# A nanobody against the bacterial protein UPF0102 UV26_C0029G0009

The surface covered by this nanobody consisted of a loop, the helix leading into it and several neighboring strands. It belongs to the bacterial UPF0102 protein UV26_C0029G0009, of which the sequence here may be a single domain. All structures and binding effects below were computed, not measured.

Target sequence: MSTPIKKTGAEGEKIAERYLLSRGYKILKRNWFCYAGELDIVAFKHKLIFVEVKTLSRKVGEDPSVMLTRRKRLKWYHTSNYFLLRHWLLGADWRYDFVGVIKDGEKYLLKHYKNISIP

Starting nanobody (VHH, 124 residues): QVQLQESGGGLVQAGGSLRLSCAASGRTFSLYLMGWFRQAPGKEREFVAAVVLSSGRTYYADSVKGRFTISRDNAKNTVFLQMNSLKPEDTAVYYCAGRDRTSLGSVGDPDLYWGKGTQVTVSS

Numbering is sequential along each chain and follows no antibody scheme. Edits always refer to the binder. Each variant was made from, and compared with, the best design so far, initially the starting nanobody.

## The target's Trp88–Ala92 loop and nearby strands

L112S replaced a CDR3 leucine that lay against the target's Trp88. In the prediction, this seemed to hurt binding, and the edit was dropped. No reliable pose emerged. A small, polar serine presumably could not cover the tryptophan ring as leucine had.

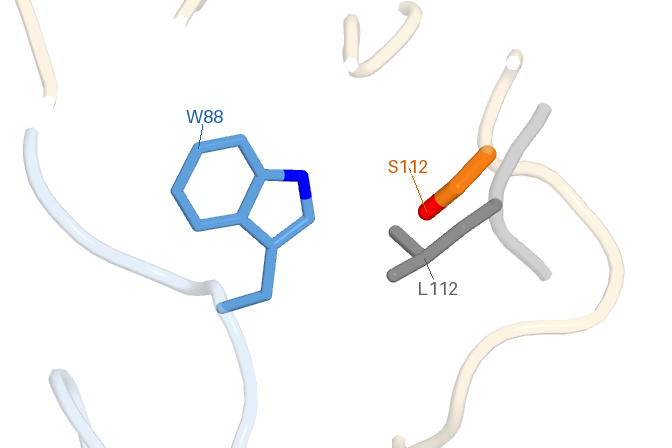
L112S beside the target's Trp88, with the old side chain gray, the new one orange and the target blue, as in all close-ups. Throughout, dashed lines are the polar contacts of just the one model drawn; the text follows the consensus of the predictions, so the two can differ.

Y32N changed a CDR1 tyrosine that formed a hydrogen bond with the backbone of the target's Leu90. The prediction was that it probably impaired binding severely, and it was not kept. The complex could not be modelled with confidence. Asparagine can also form hydrogen bonds, but it may have lacked the reach and ring surface to meet this loop.

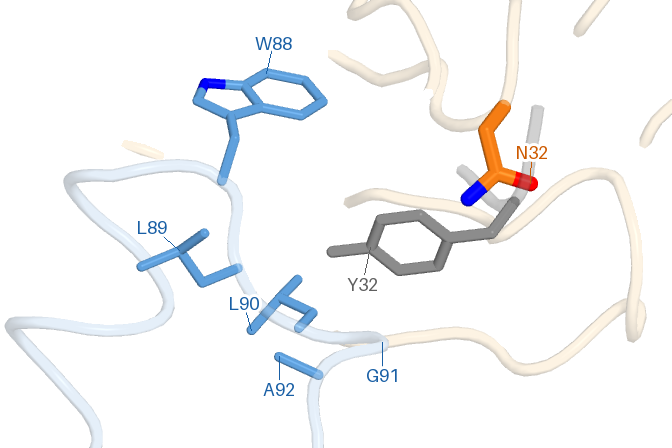
Y32N beside the target's loop from Trp88 to Ala92.

G105E added an acidic side chain in CDR3, where the glycine backbone was hydrogen-bonded to the target's Lys26. The result was a looser predicted binder than the best design so far, and it was set aside. Its pose was uncertain. A nearby lysine might seem to invite glutamate, but glycine's freedom to adopt unusual backbone angles may have mattered more.

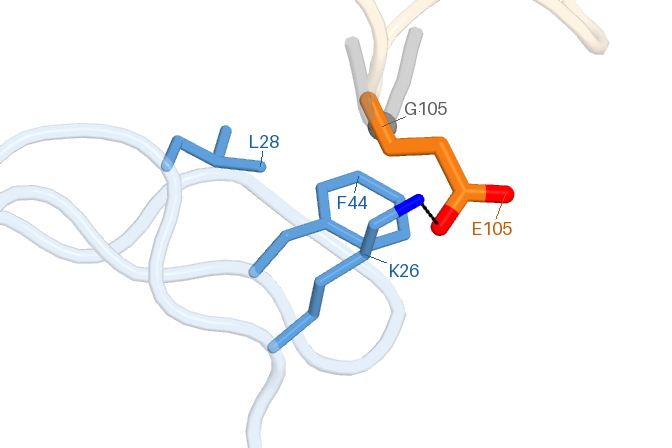
G105E near the target's Lys26, Leu28 and Phe44.

The next variant combined Y32F, G35L, L104I and G105K. Binder Tyr32 and Gly105 made the hydrogen bonds just described, Gly35 grazed the target's Trp88, and Leu104 rested on the target's Phe44. By the prediction, the set likely left complex formation unaffected, and it was not adopted.

Both hydrogen bonds disappeared. Phe32 lay along target residues Leu89 to Ala92, Leu35 met Trp88, Ile104 reached Phe44, Leu48 and Leu89, and Lys105 leaned on Phe44. Elsewhere, binder Val52 and Pro110 picked up contacts with the target loop, while binder Phe47 and Ala50 lost some of theirs. Gains and losses may have cancelled out.

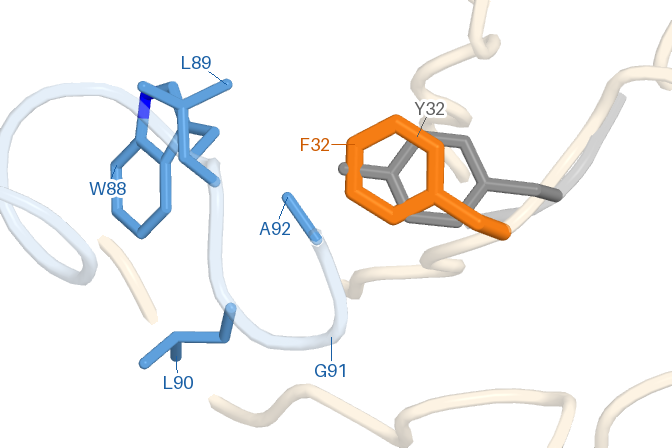
Y32F against the target's loop from Trp88 to Ala92.

Y32R, Y59V and G98N came together. The two tyrosines both met the target's Leu90, Tyr32 by its hydrogen bond and Tyr59 by packing from CDR2, while binder Gly98 only brushed the target's Trp88. In predicted binding, the advantage went heavily to the best design so far, which stayed in place. The variant had no dependable pose. Removing two rings from around one leucine is a plausible cause, though the edits could not be judged separately.

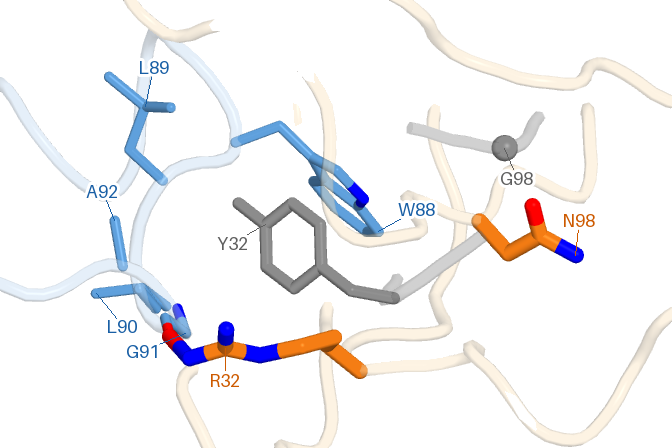
Y32R and G98N near the target's loop from Trp88 to Ala92.

## CDR3 along the target's helix and strands

V107L lengthened a CDR3 side chain that touched Phe83 and His87 on the target helix. After this edit, the binder was predicted to bind tighter, and it became the best design so far. Leu107 kept both contacts and also reached the target's Leu28 and Lys29. The extra carbon probably let it bridge helix and strand, burying more nonpolar surface.

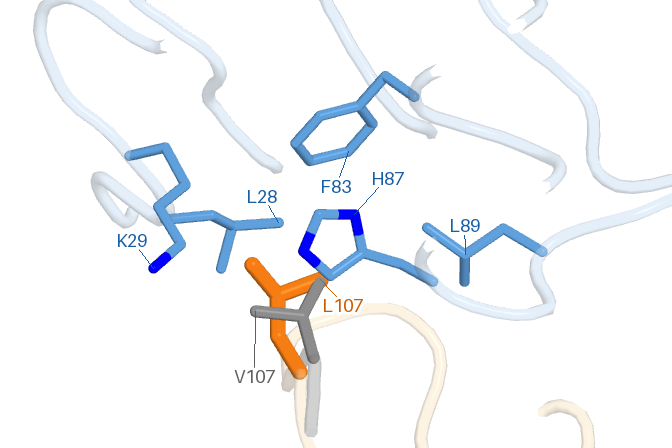
V107L among the target's Leu28, Lys29, Phe83, His87 and Leu89.

Y32F, L104V and L107M altered the tyrosine bonded to the target's Leu90, the leucine on its Phe44 and the new bridging leucine. Together they seemed to hurt predicted binding, and none was retained.

Phe32 touched the target's Gly91 and Ala92, as binder Val52 now did Gly91, but the hydrogen bond was gone. Val104 met the target's Phe44, Leu48, Leu89 and Ala92, and Met107 exchanged the target's Lys29 for Leu89. Wider contact was evidently not enough. The missing hydroxyl or the more flexible methionine could have been responsible.

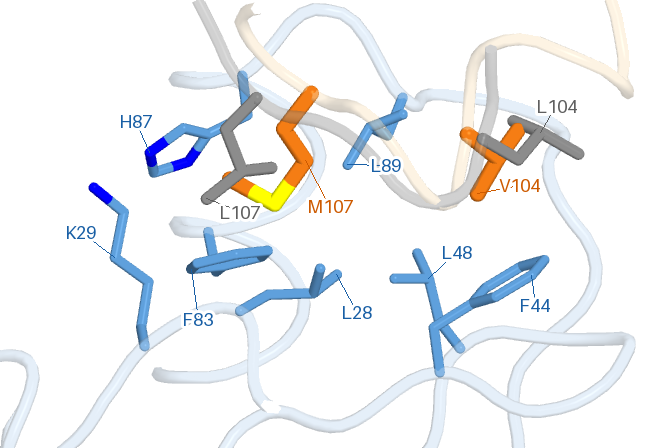
L107M and L104V among the target's Leu28, Lys29, Phe44, Leu48, Phe83, His87 and Leu89.

F29S, L104I and S106N formed the next variant. Binder Phe29 had no stable contact with the target, Leu104 sat on the target's Phe44, and Ser106 skimmed its Lys26 and Leu28. According to the prediction, the trio probably improved binding, and all three were carried forward.

Ile104 touched the target's Phe44, Leu48, Leu89 and Ala92, and Asn106 formed a hydrogen bond with its Lys26. Ser29 made no lasting contact. A side chain that branches close to the backbone may suit the hydrophobic patch at 104, but the earlier variants with isoleucine or valine there had not come out ahead, so that edit cannot be credited alone.

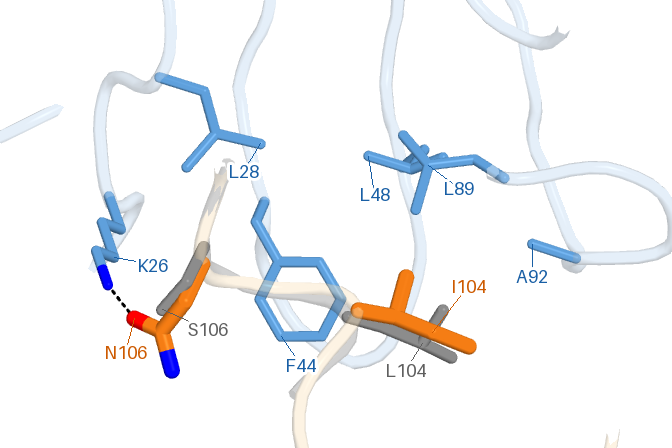
L104I and S106N near the target's Lys26, Leu28, Phe44, Leu48, Leu89 and Ala92.

Of S30G, P110D, D111A and L112I, only the last changed a residue in steady contact, the leucine on the target's Trp88. The resulting variant was a tighter predicted binder and took over as the best design so far. Ile112 still lay on Trp88, the other three made no steady contact, and binder Asn106 lost its hydrogen bond to the target's Lys26. These contacts do not explain the gain, which may have come from a change in the shape of CDR3.

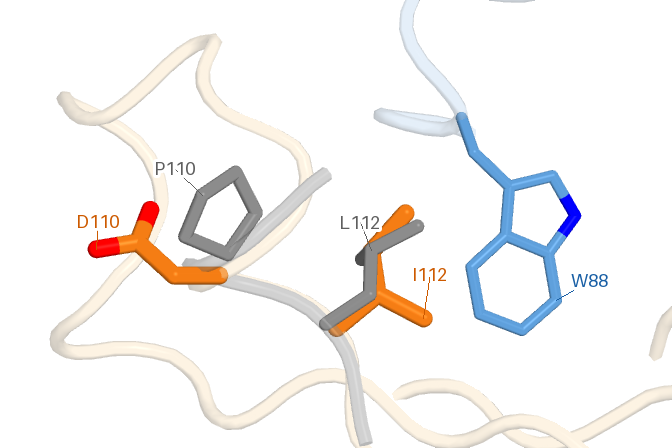
L112I and P110D with the target's Trp88.

Y59L, R99L and I104L put leucine at three contact positions. Binder Tyr59 had packed against the target's Leu90, and Ile104 against the patch around its Phe44. Binder Arg99 had formed hydrogen bonds with the backbone of the target's His87 and Trp88 while lying along Trp88 and Leu89.

The prediction was that this set likely disfavored complex formation strongly, and it was discarded. No trustworthy pose was found. Leucine cannot replace arginine's side-chain hydrogen bonds, which makes R99L a suspect, although it was never tried alone.

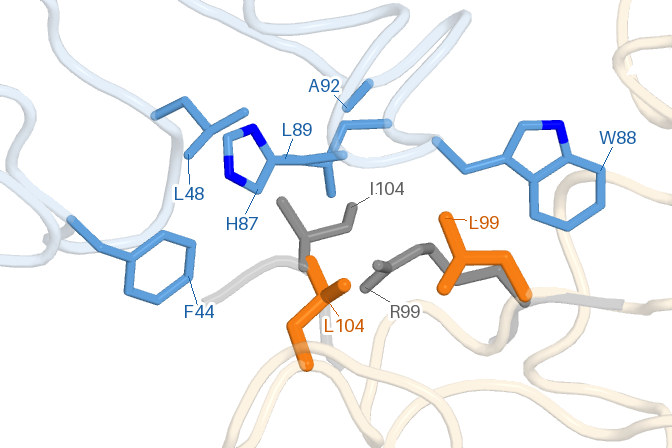
I104L and R99L near the target's Phe44, Leu48, His87, Trp88, Leu89 and Ala92, with the variant laid onto the earlier design's pose.

G105V returned to the glycine whose backbone bonded to the target's Lys26. On predicted binding, the best design so far had the advantage, so glycine stayed. Val105 packed against the target's Lys26, Leu28 and Phe44, but the hydrogen bond vanished and binder Ile104 lost touch with the target's Ala92. As with lysine earlier, a side chain here seemed to displace the backbone from its partner.

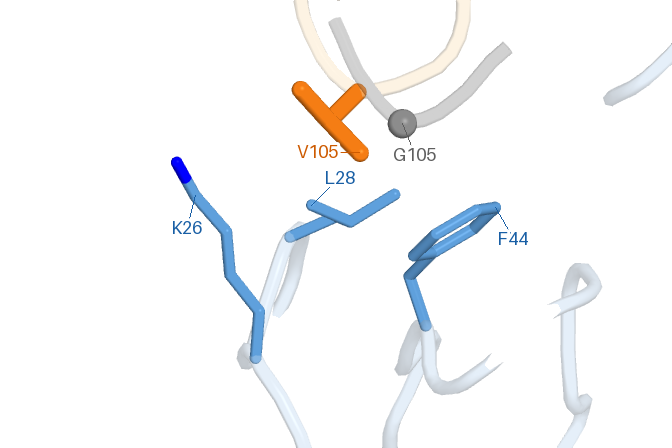
G105V against the target's Lys26, Leu28 and Phe44.

## CDR1 and CDR2 against the target loop

G35A added a methyl group where the binder only just reached the target's Trp88. After this edit, the binder was expected to bind much more loosely, and it was not kept. No convincing pose was obtained. Crowding of the tryptophan is a tempting explanation, but the larger leucine had fitted here in a four-edit variant, so the cause remained unclear.

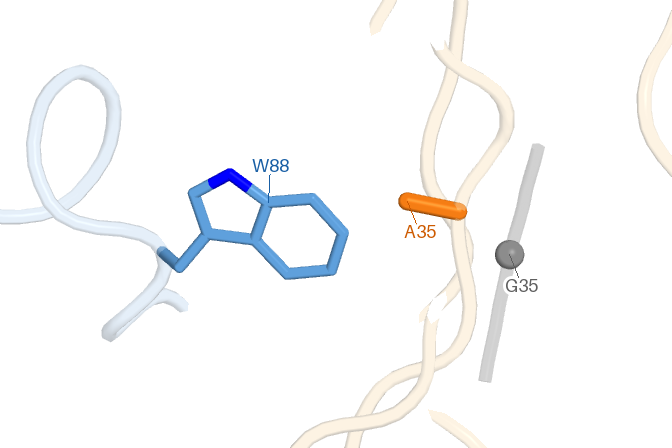
G35A beside the target's Trp88.

L31I, V52T and R101S involved the margins of the interface. Binder Leu31 and Arg101 had no persistent target contact, and Val52 lightly touched the target's Leu90 and Gly91. The edits seemed not to matter for predicted binding and were left out. Each new residue had as little contact as the old one, which may explain the tie, although binder Tyr59 gained a hydrogen bond to the backbone of the target's Gly91.

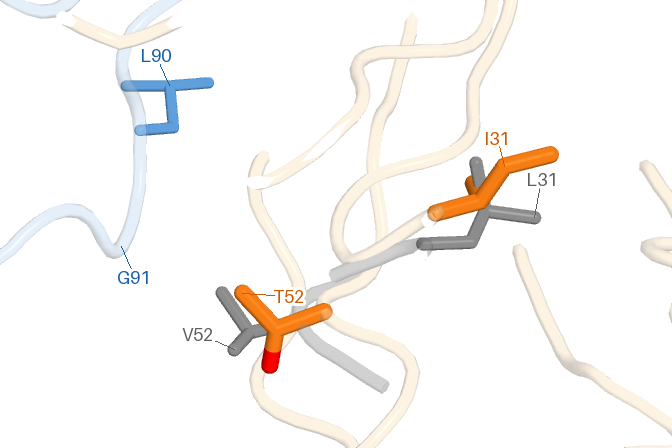
V52T and L31I with the target's Leu90 and Gly91.

Y59E replaced the CDR2 ring that rested on the target's Leu90. In the model, it probably impaired binding, and tyrosine was retained. Glu59 still touched Leu90, but binder Phe47 no longer did. A charged, flexible side chain was likely a poorer cover for this leucine than a ring.

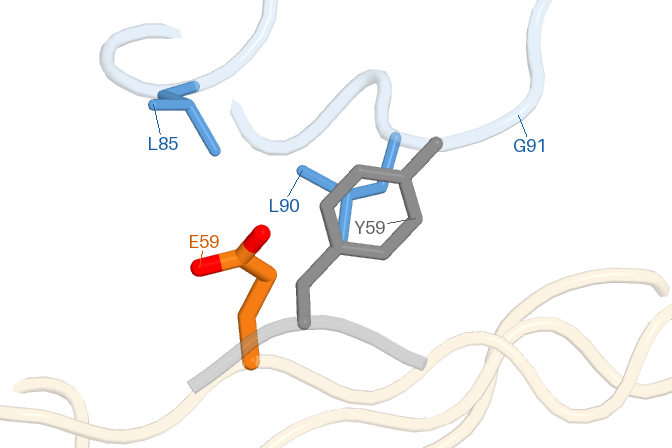
Y59E near the target's Leu85, Leu90 and Gly91.

M34H, G35L, A50D and Y59E were combined in one variant. Binder Met34 and Gly35 had grazed the target's Trp88, Ala50 had packed against it, and Tyr59 had covered the target's Leu90. This variant was a far looser predicted binder than the best design so far and was rejected. Its pose could not be established. Y59E had already been unfavorable alone, and an aspartate buried against the tryptophan could have added to the cost.

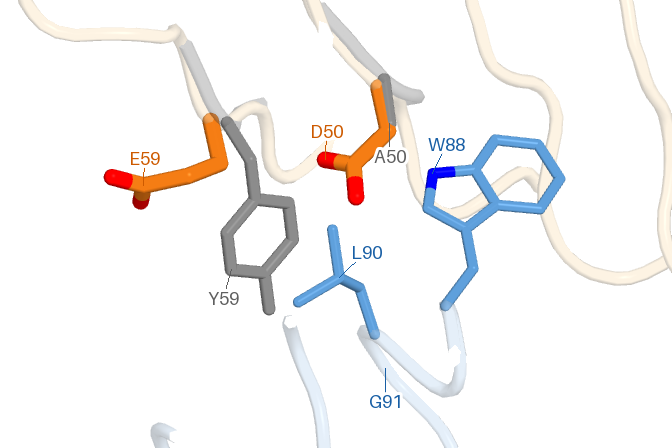
Y59E and A50D near the target's Trp88, Leu90 and Gly91, with the variant laid onto the earlier design's pose.

## The whole interface

The best design overall carried V107L, then F29S, L104I and S106N, then S30G, P110D, D111A and L112I. It was predicted to bind far better than the starting nanobody, with moderate confidence in the modelled interface.

Final sequence: QVQLQESGGGLVQAGGSLRLSCAASGRTSGLYLMGWFRQAPGKEREFVAAVVLSSGRTYYADSVKGRFTISRDNAKNTVFLQMNSLKPEDTAVYYCAGRDRTSIGNLGDDAIYWGKGTQVTVSS

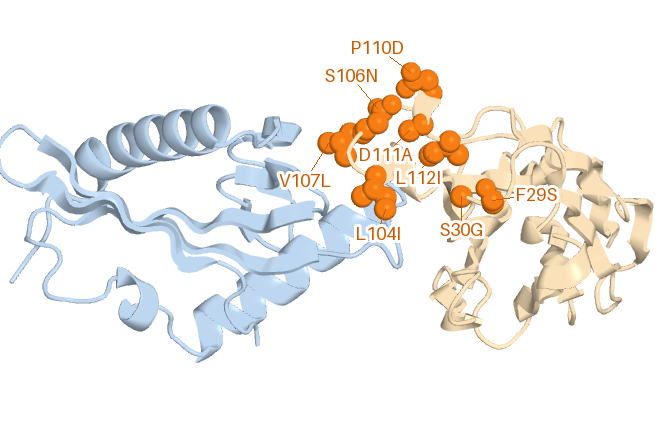
The final complex, with the target pale blue, the binder pale orange and the side chains that differ from the start shown as orange spheres.

The predictions favored a largely nonpolar enclosure for the target's Trp88, formed by binder Leu33, Phe37, Phe47, Ala50, Ala97, Arg99 and an aliphatic residue at 112. They also favored covering the target's Leu90 with binder Leu33, Phe47 and Tyr59. In CDR3, the preferred residues were a leucine at 107, bridging the target's helix and strand, and an isoleucine at 104 on the target's Phe44 patch, although the isoleucine was never tested alone.

Hydrogen bonds completed the modelled interface: binder Tyr32 and Arg99 to the backbone of the target's His87–Leu90 stretch, and the backbone of binder Gly105 to the target's Lys26. The predictions argued against losing the ring at binder position 32 or 59, placing serine at 112, or replacing Gly35 or Gly105 in isolation. Extra packing bought at the price of one of those hydrogen bonds never came out ahead.